Student: An arginine on a target loop meets both helices of this minibinder. What are we looking at?

Tutor: The target is a DUF4365 domain-containing protein from Planctomycetota, possibly just one domain of it. Every structure and binding outcome here is computed, not measured.

Student: The target sequence is: MGITDFLGGRGEAIAFARLTRICRTDADLPFFWPHFLGEKCETFDFLVELVDAGERTPFFFVQVKTTRKSFTTTQSPPRLRVEVAEKDIRRMASYPAPTYIIGVQEVEERAFIVSVLGTMSDAISSISTAHELTGETLWLLWDEVRDYWREHEMSHLASSFLN

The starting binder is: MKFIEDDPGISILIQLVMQWREVAKKAGIDLSEGDREYALYFERLYEAIKNGELTLEEAEELIAA

Here is the predicted structure of the unmutated complex.
Amino acid sequence: MGITDFLGGRGEAIAFARLTRICRTDADLPFFWPHFLGEKCETFDFLVELVDAGERTPFFFVQVKTTRKSFTTTQSPPRLRVEVAEKDIRRMASYPAPTYIIGVQEVEERAFIVSVLGTMSDAISSISTAHELTGETLWLLWDEVRDYWREHEMSHLASSFLN
Amino acid sequence: MKFIEDDPGISILIQLVMQWREVAKKAGIDLSEGDREYALYFERLYEAIKNGELTLEEAEELIAA
Repeated sequence: MGITDFLGGRGEAIAFARLTRICRTDADLPFFWPHFLGEKCETFDFLVELVDAGERTPFFFVQVKTTRKSFTTTQSPPRLRVEVAEKDIRRMASYPAPTYIIGVQEVEERAFIVSVLGTMSDAISSISTAHELTGETLWLLWDEVRDYWREHEMSHLASSFLN
Repeated sequence: MKFIEDDPGISILIQLVMQWREVAKKAGIDLSEGDREYALYFERLYEAIKNGELTLEEAEELIAA
């Protein structure tokens, strides 16, 4: 197993642990249930379901990027030096469900989350560290994803595959 | 609303997740199977370690069993 495979696995474990912390004051449950999609799933590493967010479970998809590189020193806030290919950015930006990048600094075991929305950029070479994946950010993420699906909850699929 | 912001204990939780991933890989178990059950299990083990009821080594042995 090469160093890159080890880093990816560590990054996924860190992201999983950070997403599943039992840190809600209204329940003895985490905000999220992440489901690992495996190495063969393009673009996304996790399907993440919201916990206790209504009768229709809201969800989002995540790509995890992991680095041992130091943070940048020339920006405020510092940026995490992870790279996301243009193909993945385009797929994430156009996906009909919410999508996010979780960047992991492997040495410090810190994770940060960003949306690809709001830019129509090419590949990403760094992400903001303004949104560390802890406490308040977890709650805000849960809230915004829940609100997204409630806004889009107006109709059911009209299926030709009725039982 | 209150959140638990404690970072010192997160390294223990991460080690438990890493142990499970290694065990599952060795046994040929799909990492996506039982994610909810494992997340809750890891948090219970973590709480036991925090309370002095288990060592990390003992918790890793339980995961490997």

The first step is R36K+E43N, both in the binder's second helix. Arg36 rests on target Trp33 and pairs with Glu49. Glu43 forms a salt bridge with that target arginine, Arg21, and a hydrogen bond to the Ile22 backbone. Gain, loss or no change?

Tutor: A large predicted gain, so both edits carry forward. Lys36 keeps Trp33 but loses Glu49. Asn43 hydrogen-bonds to target Arg21 and the backbones of Thr20 and Ile22, while binder Tyr46 and Glu47 also engage that arginine. An amide can both donate and accept hydrogen bonds, which may suit this loop, though neither edit is tested alone here.

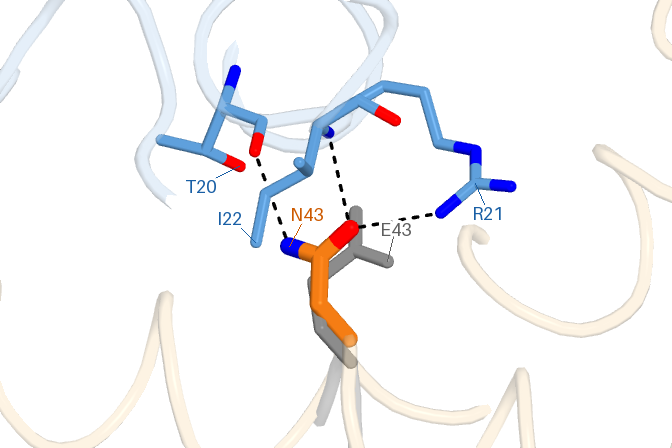
E43N beside target Thr20, Arg21 and Ile22, with the old side chain gray, the new one orange and target residues blue. The close-ups each come from a single predicted structure, whose polar contacts are dashed; the text follows the consensus of the predictions, so the two can differ.

Student: In M18Q+Y46W, Met18 of the first helix starts against target Phe6 and Arg10, and Tyr46 against target Arg21. What's the verdict?

Tutor: Unfavourable, with weaker predicted binding. Gln18 hydrogen-bonds to Arg10 but leaves Phe6. Trp46 still meets target Arg21, which loses its links to binder Asp7 and Asn43. Reduced nonpolar contact or a disturbed arginine could be responsible.

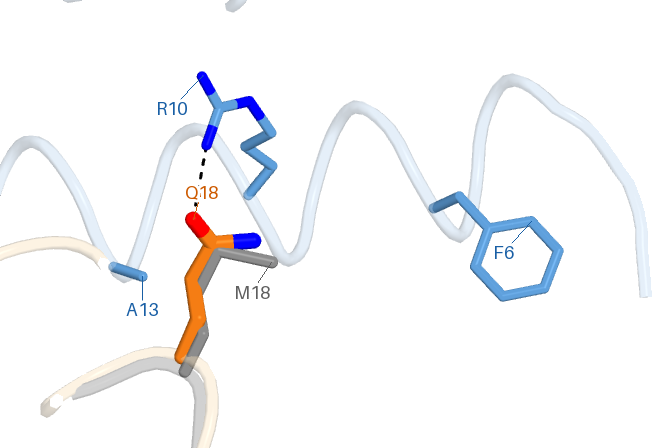
M18Q with target Phe6, Arg10 and Ala13.

Student: K2I+E5R alters the binder's N-terminal loop. Lys2 makes backbone hydrogen bonds with target Thr25. Glu5 bonds to Thr134 and the Glu136 backbone, close to Glu136's negative charge. Does this variant outperform the best design so far?

Tutor: No, it is predicted to underperform. Ile2 only grazes the target, Arg5 finds no lasting partner, and binder Phe3 slips off Gly135 and Glu136. The loop's hydrogen bonds may matter more than relieving the charge repulsion.

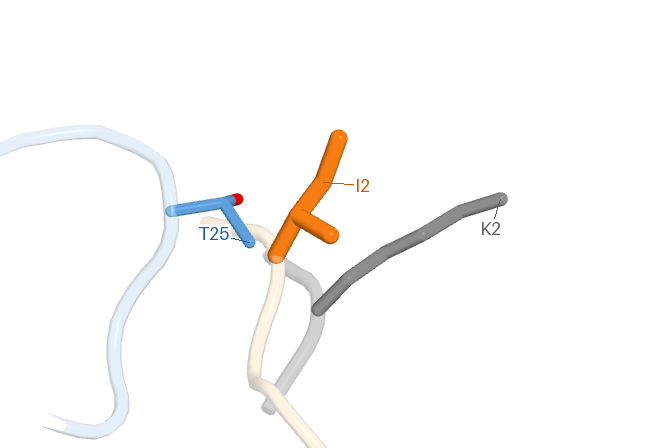
K2I beside target Thr25.

Student: For I4Y+L40T, Ile4 in that loop pairs backbones with target Cys23, and Leu40 in the second helix leans on Trp33. Gain, loss or no change?

Tutor: A modelled loss. Tyr4 keeps the backbone bond and adds contact with Thr25, but Thr40 hardly reaches Trp33. A short polar side chain probably covers that ring poorly, though the tyrosine could share the blame.

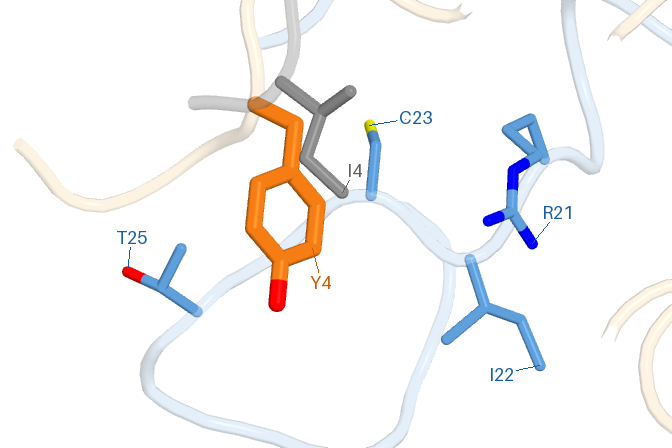
I4Y with target Arg21, Ile22, Cys23 and Thr25.

Student: Y46F removes the hydroxyl from the ring lying against target Arg21. What's the verdict?

Tutor: Unfavourable: predicted binding weakens. Phe46 still lies against the arginine, so the contacts don't explain it. The hydroxyl may help in these polar surroundings.

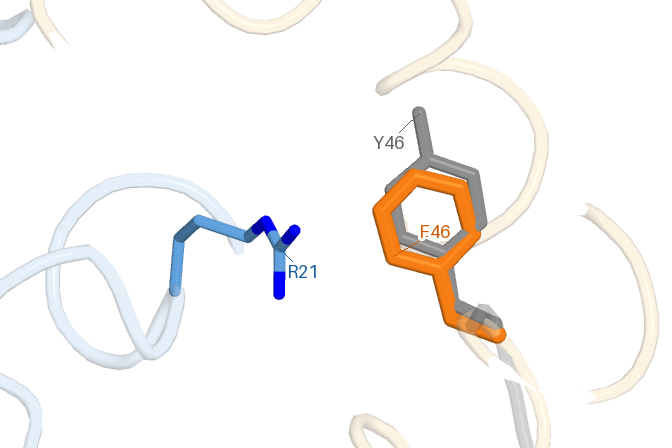
Y46F beside target Arg21.

Student: With I10L+N43K, Ile10 in the first helix touches target Arg18 and Arg21, and Asn43 bonds to the stretch from Thr20 to Ile22. Does this outperform the best design so far?

Tutor: No, it is predicted to do far worse, and it has no reliable placement on the target. Lysine cannot accept hydrogen bonds as asparagine does, and it would bring positive charge near target Arg21. That is a plausible cause, but the leucine's effect isn't separated.

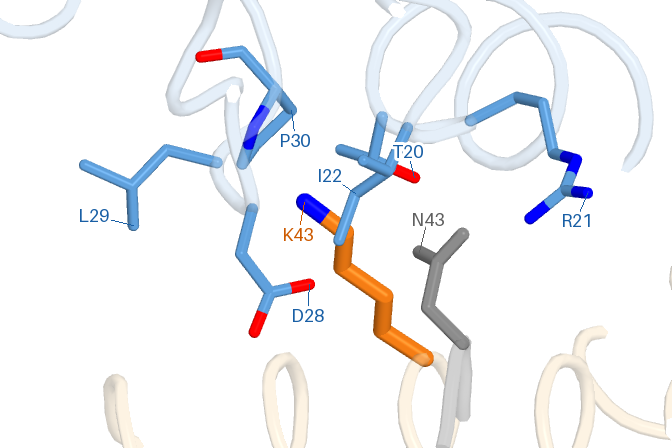
N43K, laid onto the earlier design's pose, with target Thr20, Arg21, Ile22 and Pro30.

Student: A39M enlarges a second-helix alanine that sits against target Phe16, Thr20 and Trp33. Gain, loss or no change?

Tutor: A computed loss. Met39 keeps those neighbours and reaches Pro30, while binder Phe3 loses target Phe31. The extra bulk may keep the binder from seating as well.

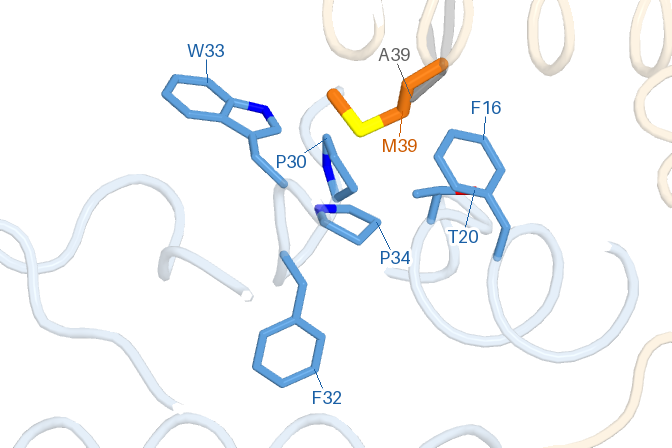
A39M among target Phe16, Thr20, Pro30 and Trp33.

Student: Next is F3G+R21E+L40I. Phe3 nestles among target Arg24, Phe31, Gly135, Glu136 and Trp139. The binder's own Arg21, in the first helix, pairs with target Glu12, and Leu40 touches Trp33. What's the verdict?

Tutor: Very unfavourable in the prediction, which yields no trustworthy bound arrangement. Glycine removes an apparent aromatic anchor, and Glu21 would face the like charge of Glu12. Either could hurt, as could the branching of Ile40.

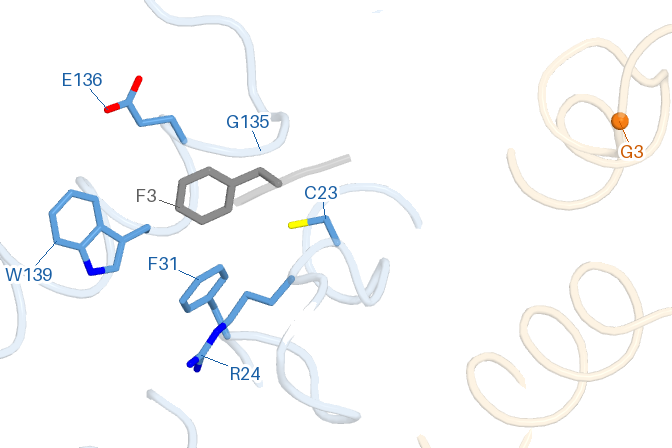
F3G, laid onto the earlier design's pose, with target Arg24, Phe31, Glu136 and Trp139.

Student: I14A trims binder Ile14, in the first helix, which contacts the target's Ile14 and Glu109. Does it outperform the best design so far?

Tutor: No, predicted binding is far weaker. Ala14 still touches the target isoleucine but cannot reach Glu109. As the only edit, it suggests that isoleucine fills an important space.

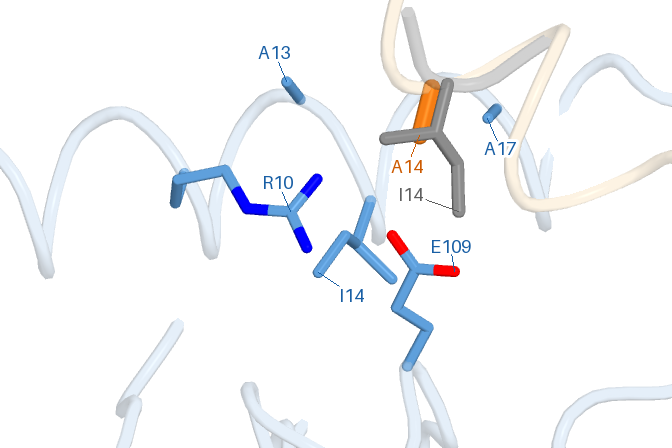
I14A with target Arg10, Ala13, Ile14, Ala17 and Glu109.

Student: In M18N+L31R+K50R, Met18 lies on target Phe6 and Arg10. Leu31, between the helices, touches target Phe36, and Lys50 in the second helix sits near the like charge of target Arg21. Gain, loss or no change?

Tutor: A predicted loss. Asn18 just brushes Gly9, Arg10 and Ala13. Arg31 keeps Phe36, and Arg50 keeps the repulsion. Both amides tried at position 18 give up Phe6, hinting that methionine fits better, but each comes with other edits.

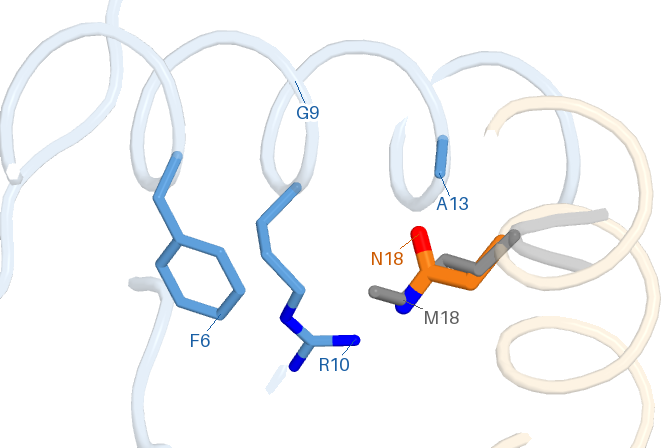
M18N with target Phe6, Gly9, Arg10 and Ala13.

Student: K36D reverses the charge of the binder lysine resting on target Trp33. What's the verdict?

Tutor: Favourable: modelled binding improves, and this becomes the best design so far. Asp36 also rests on Trp33 and gains no new partner, so the contacts leave the improvement unexplained.

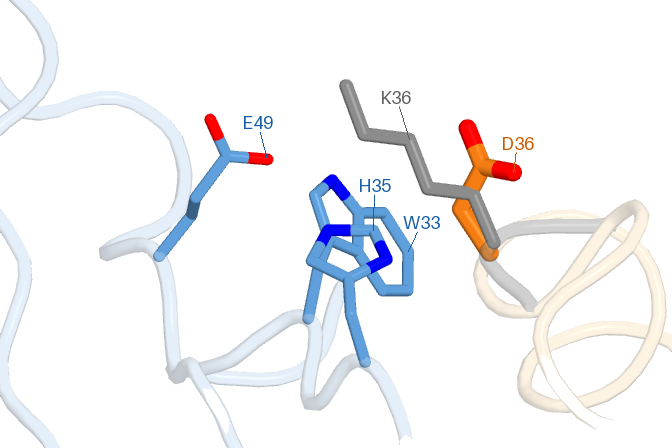
K36D with target Trp33, His35 and Glu49.

Student: V17T changes a first-helix valine that sits on target Ala13 and Phe16. Does it outperform the best design so far?

Tutor: No, it falls far behind in the prediction. Thr17 has the same neighbours, and farther away binder Glu5 loses Gly135 and Glu136. Threonine has nearly valine's shape, so the likely cost is a hydroxyl pressed against a nonpolar patch.

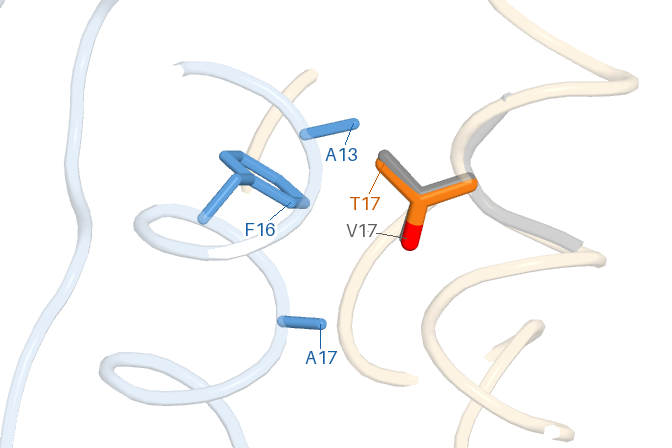
V17T with target Ala13, Phe16 and Ala17.

Student: I14M+A39L changes both helices. Binder Ile14 meets target Ile14 and Glu109, and Ala39 meets Phe16, Thr20 and Trp33. Gain, loss or no change?

Tutor: A large predicted loss, with no dependable binding position. Leucine may crowd position 39, as methionine seemed to, and Met14 may lack isoleucine's fit. Their shares can't be separated.

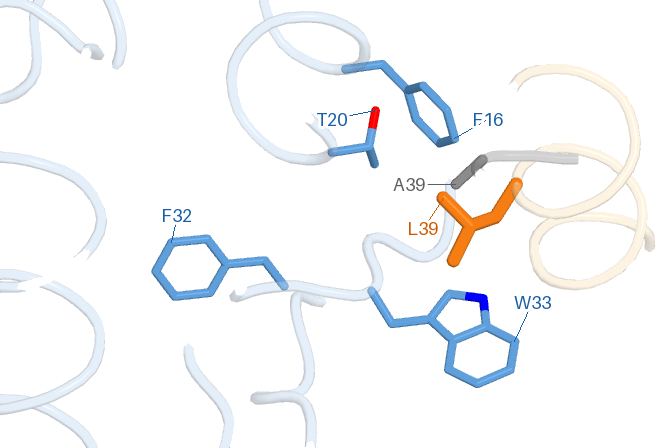
A39L with target Phe16, Thr20, Phe32 and Trp33.

Student: Consider G9E+R21M+D36R. Gly9, just before the first helix, has no steady contact. Binder Arg21 pairs with target Glu12 and touches Ala13, and Asp36 rests on Trp33. What's the verdict?

Tutor: Favourable: predicted binding improves, and all three edits are kept. Glu9 remains without a partner. Met21 trades the salt bridge for packing on target Gly9, Ala13 and Phe36, and binder Trp20 also reaches Phe36. Arg36 regains Glu49, though binder Ala39 loses Trp33. Broader nonpolar packing may help, but no edit earns the credit alone.

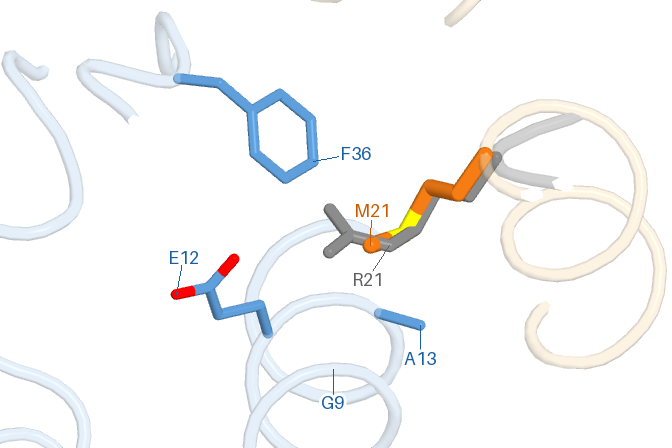
R21M with target Gly9, Glu12, Ala13 and Phe36.

Student: For M1P+I10M, Met1 at the binder's tip touches target Arg24 and Trp139, and Ile10 touches target Arg18 and Arg21. Does this outperform the best design so far?

Tutor: No, they are predicted to perform about alike, so neither edit is kept. Pro1 makes a backbone hydrogen bond to Thr25, binder Lys2 takes over Trp139, and Met10 adds Ala17. Some other contacts of the N-terminal loop disappear, so gains and losses may cancel.

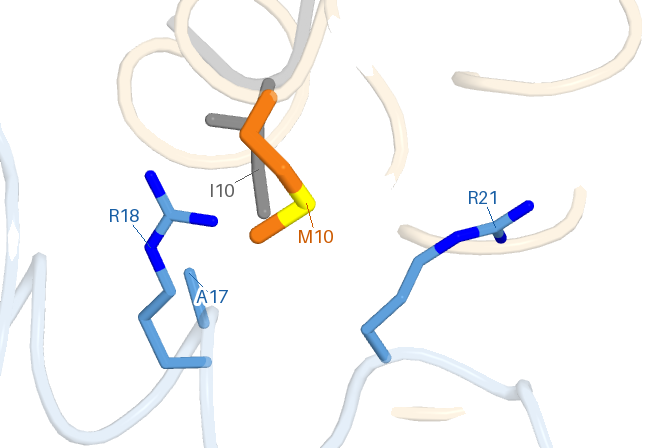
I10M with target Ala17, Arg18 and Arg21.

Student: S32D changes a serine between the binder's helices that only skims target Phe36. Gain, loss or no change?

Tutor: A computed loss. Asp32 has equally little contact with Phe36, and distant binder Phe3 loses target Arg24. The local contacts offer no clear reason.

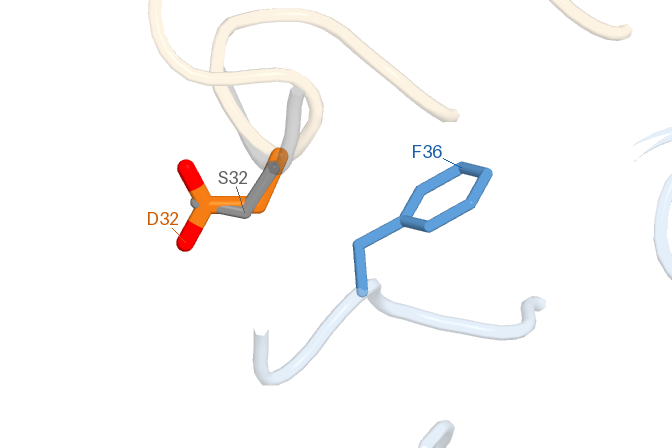
S32D beside target Phe36.

Student: In D7M+A39S, Asp7 in the N-terminal loop forms a salt bridge with target Arg21, and Ala39 sits on Phe16 and Thr20. What's the verdict?

Tutor: Unfavourable, with weaker binding expected. Met7 touches target Arg21 and Thr134 but cannot form the salt bridge. Ser39 keeps alanine's neighbours while bringing a hydroxyl near Phe16. Either change could account for it.

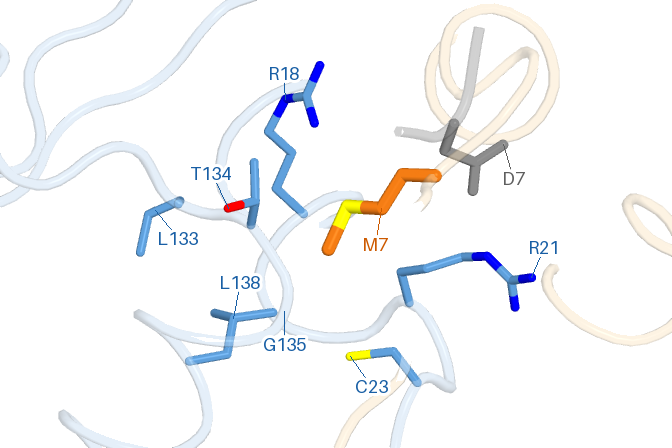
D7M with target Arg18, Arg21, Cys23 and Thr134.

Student: Which design comes out best overall?

Tutor: The one from the G9E+R21M+D36R step. It differs from the start by G9E+R21M+E43N, since position 36 has returned to arginine. Its modelled interface is confident, and it is predicted to bind far better than the starting design.

Its sequence is: MKFIEDDPEISILIQLVMQWMEVAKKAGIDLSEGDREYALYFNRLYEAIKNGELTLEEAEELIAA

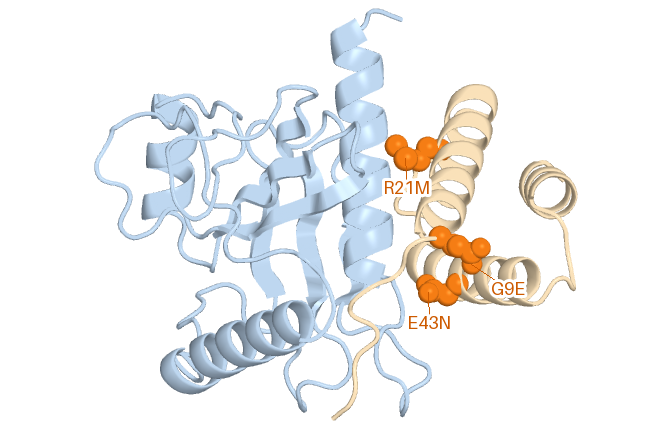
The whole final complex, with the target pale blue, the binder pale orange and side chains that differ from the start as orange spheres.

Student: So what does this target want from a binder?

Tutor: The predictions favor nonpolar side chains along the target helix that carries Ala13, Ile14 and Phe16. The clearest cases are binder Ile14 and Val17, with a small Ala39 beside Phe16 and Thr20. Methionines at 18 and 21 extend that surface and Leu40 covers Trp33, though their evidence comes from combined edits.

Around target Arg21, they favor polar partners: Asn43 bonding to the loop backbone, Asp7 and Glu47 supplying negative charge, and tyrosine at 46. The binder's N-terminal loop appears to contribute through backbone bonds to target Cys23 and Thr25, with Phe3 set between Phe31 and Trp139. Position 36 shows no simple charge rule.

They argue against shrinking Ile14, adding a hydroxyl at 17, enlarging Ala39, swapping Tyr46 for phenylalanine or placing aspartate at 32. Less certainly, they also discourage removing the Phe3 ring or putting lysine at 43.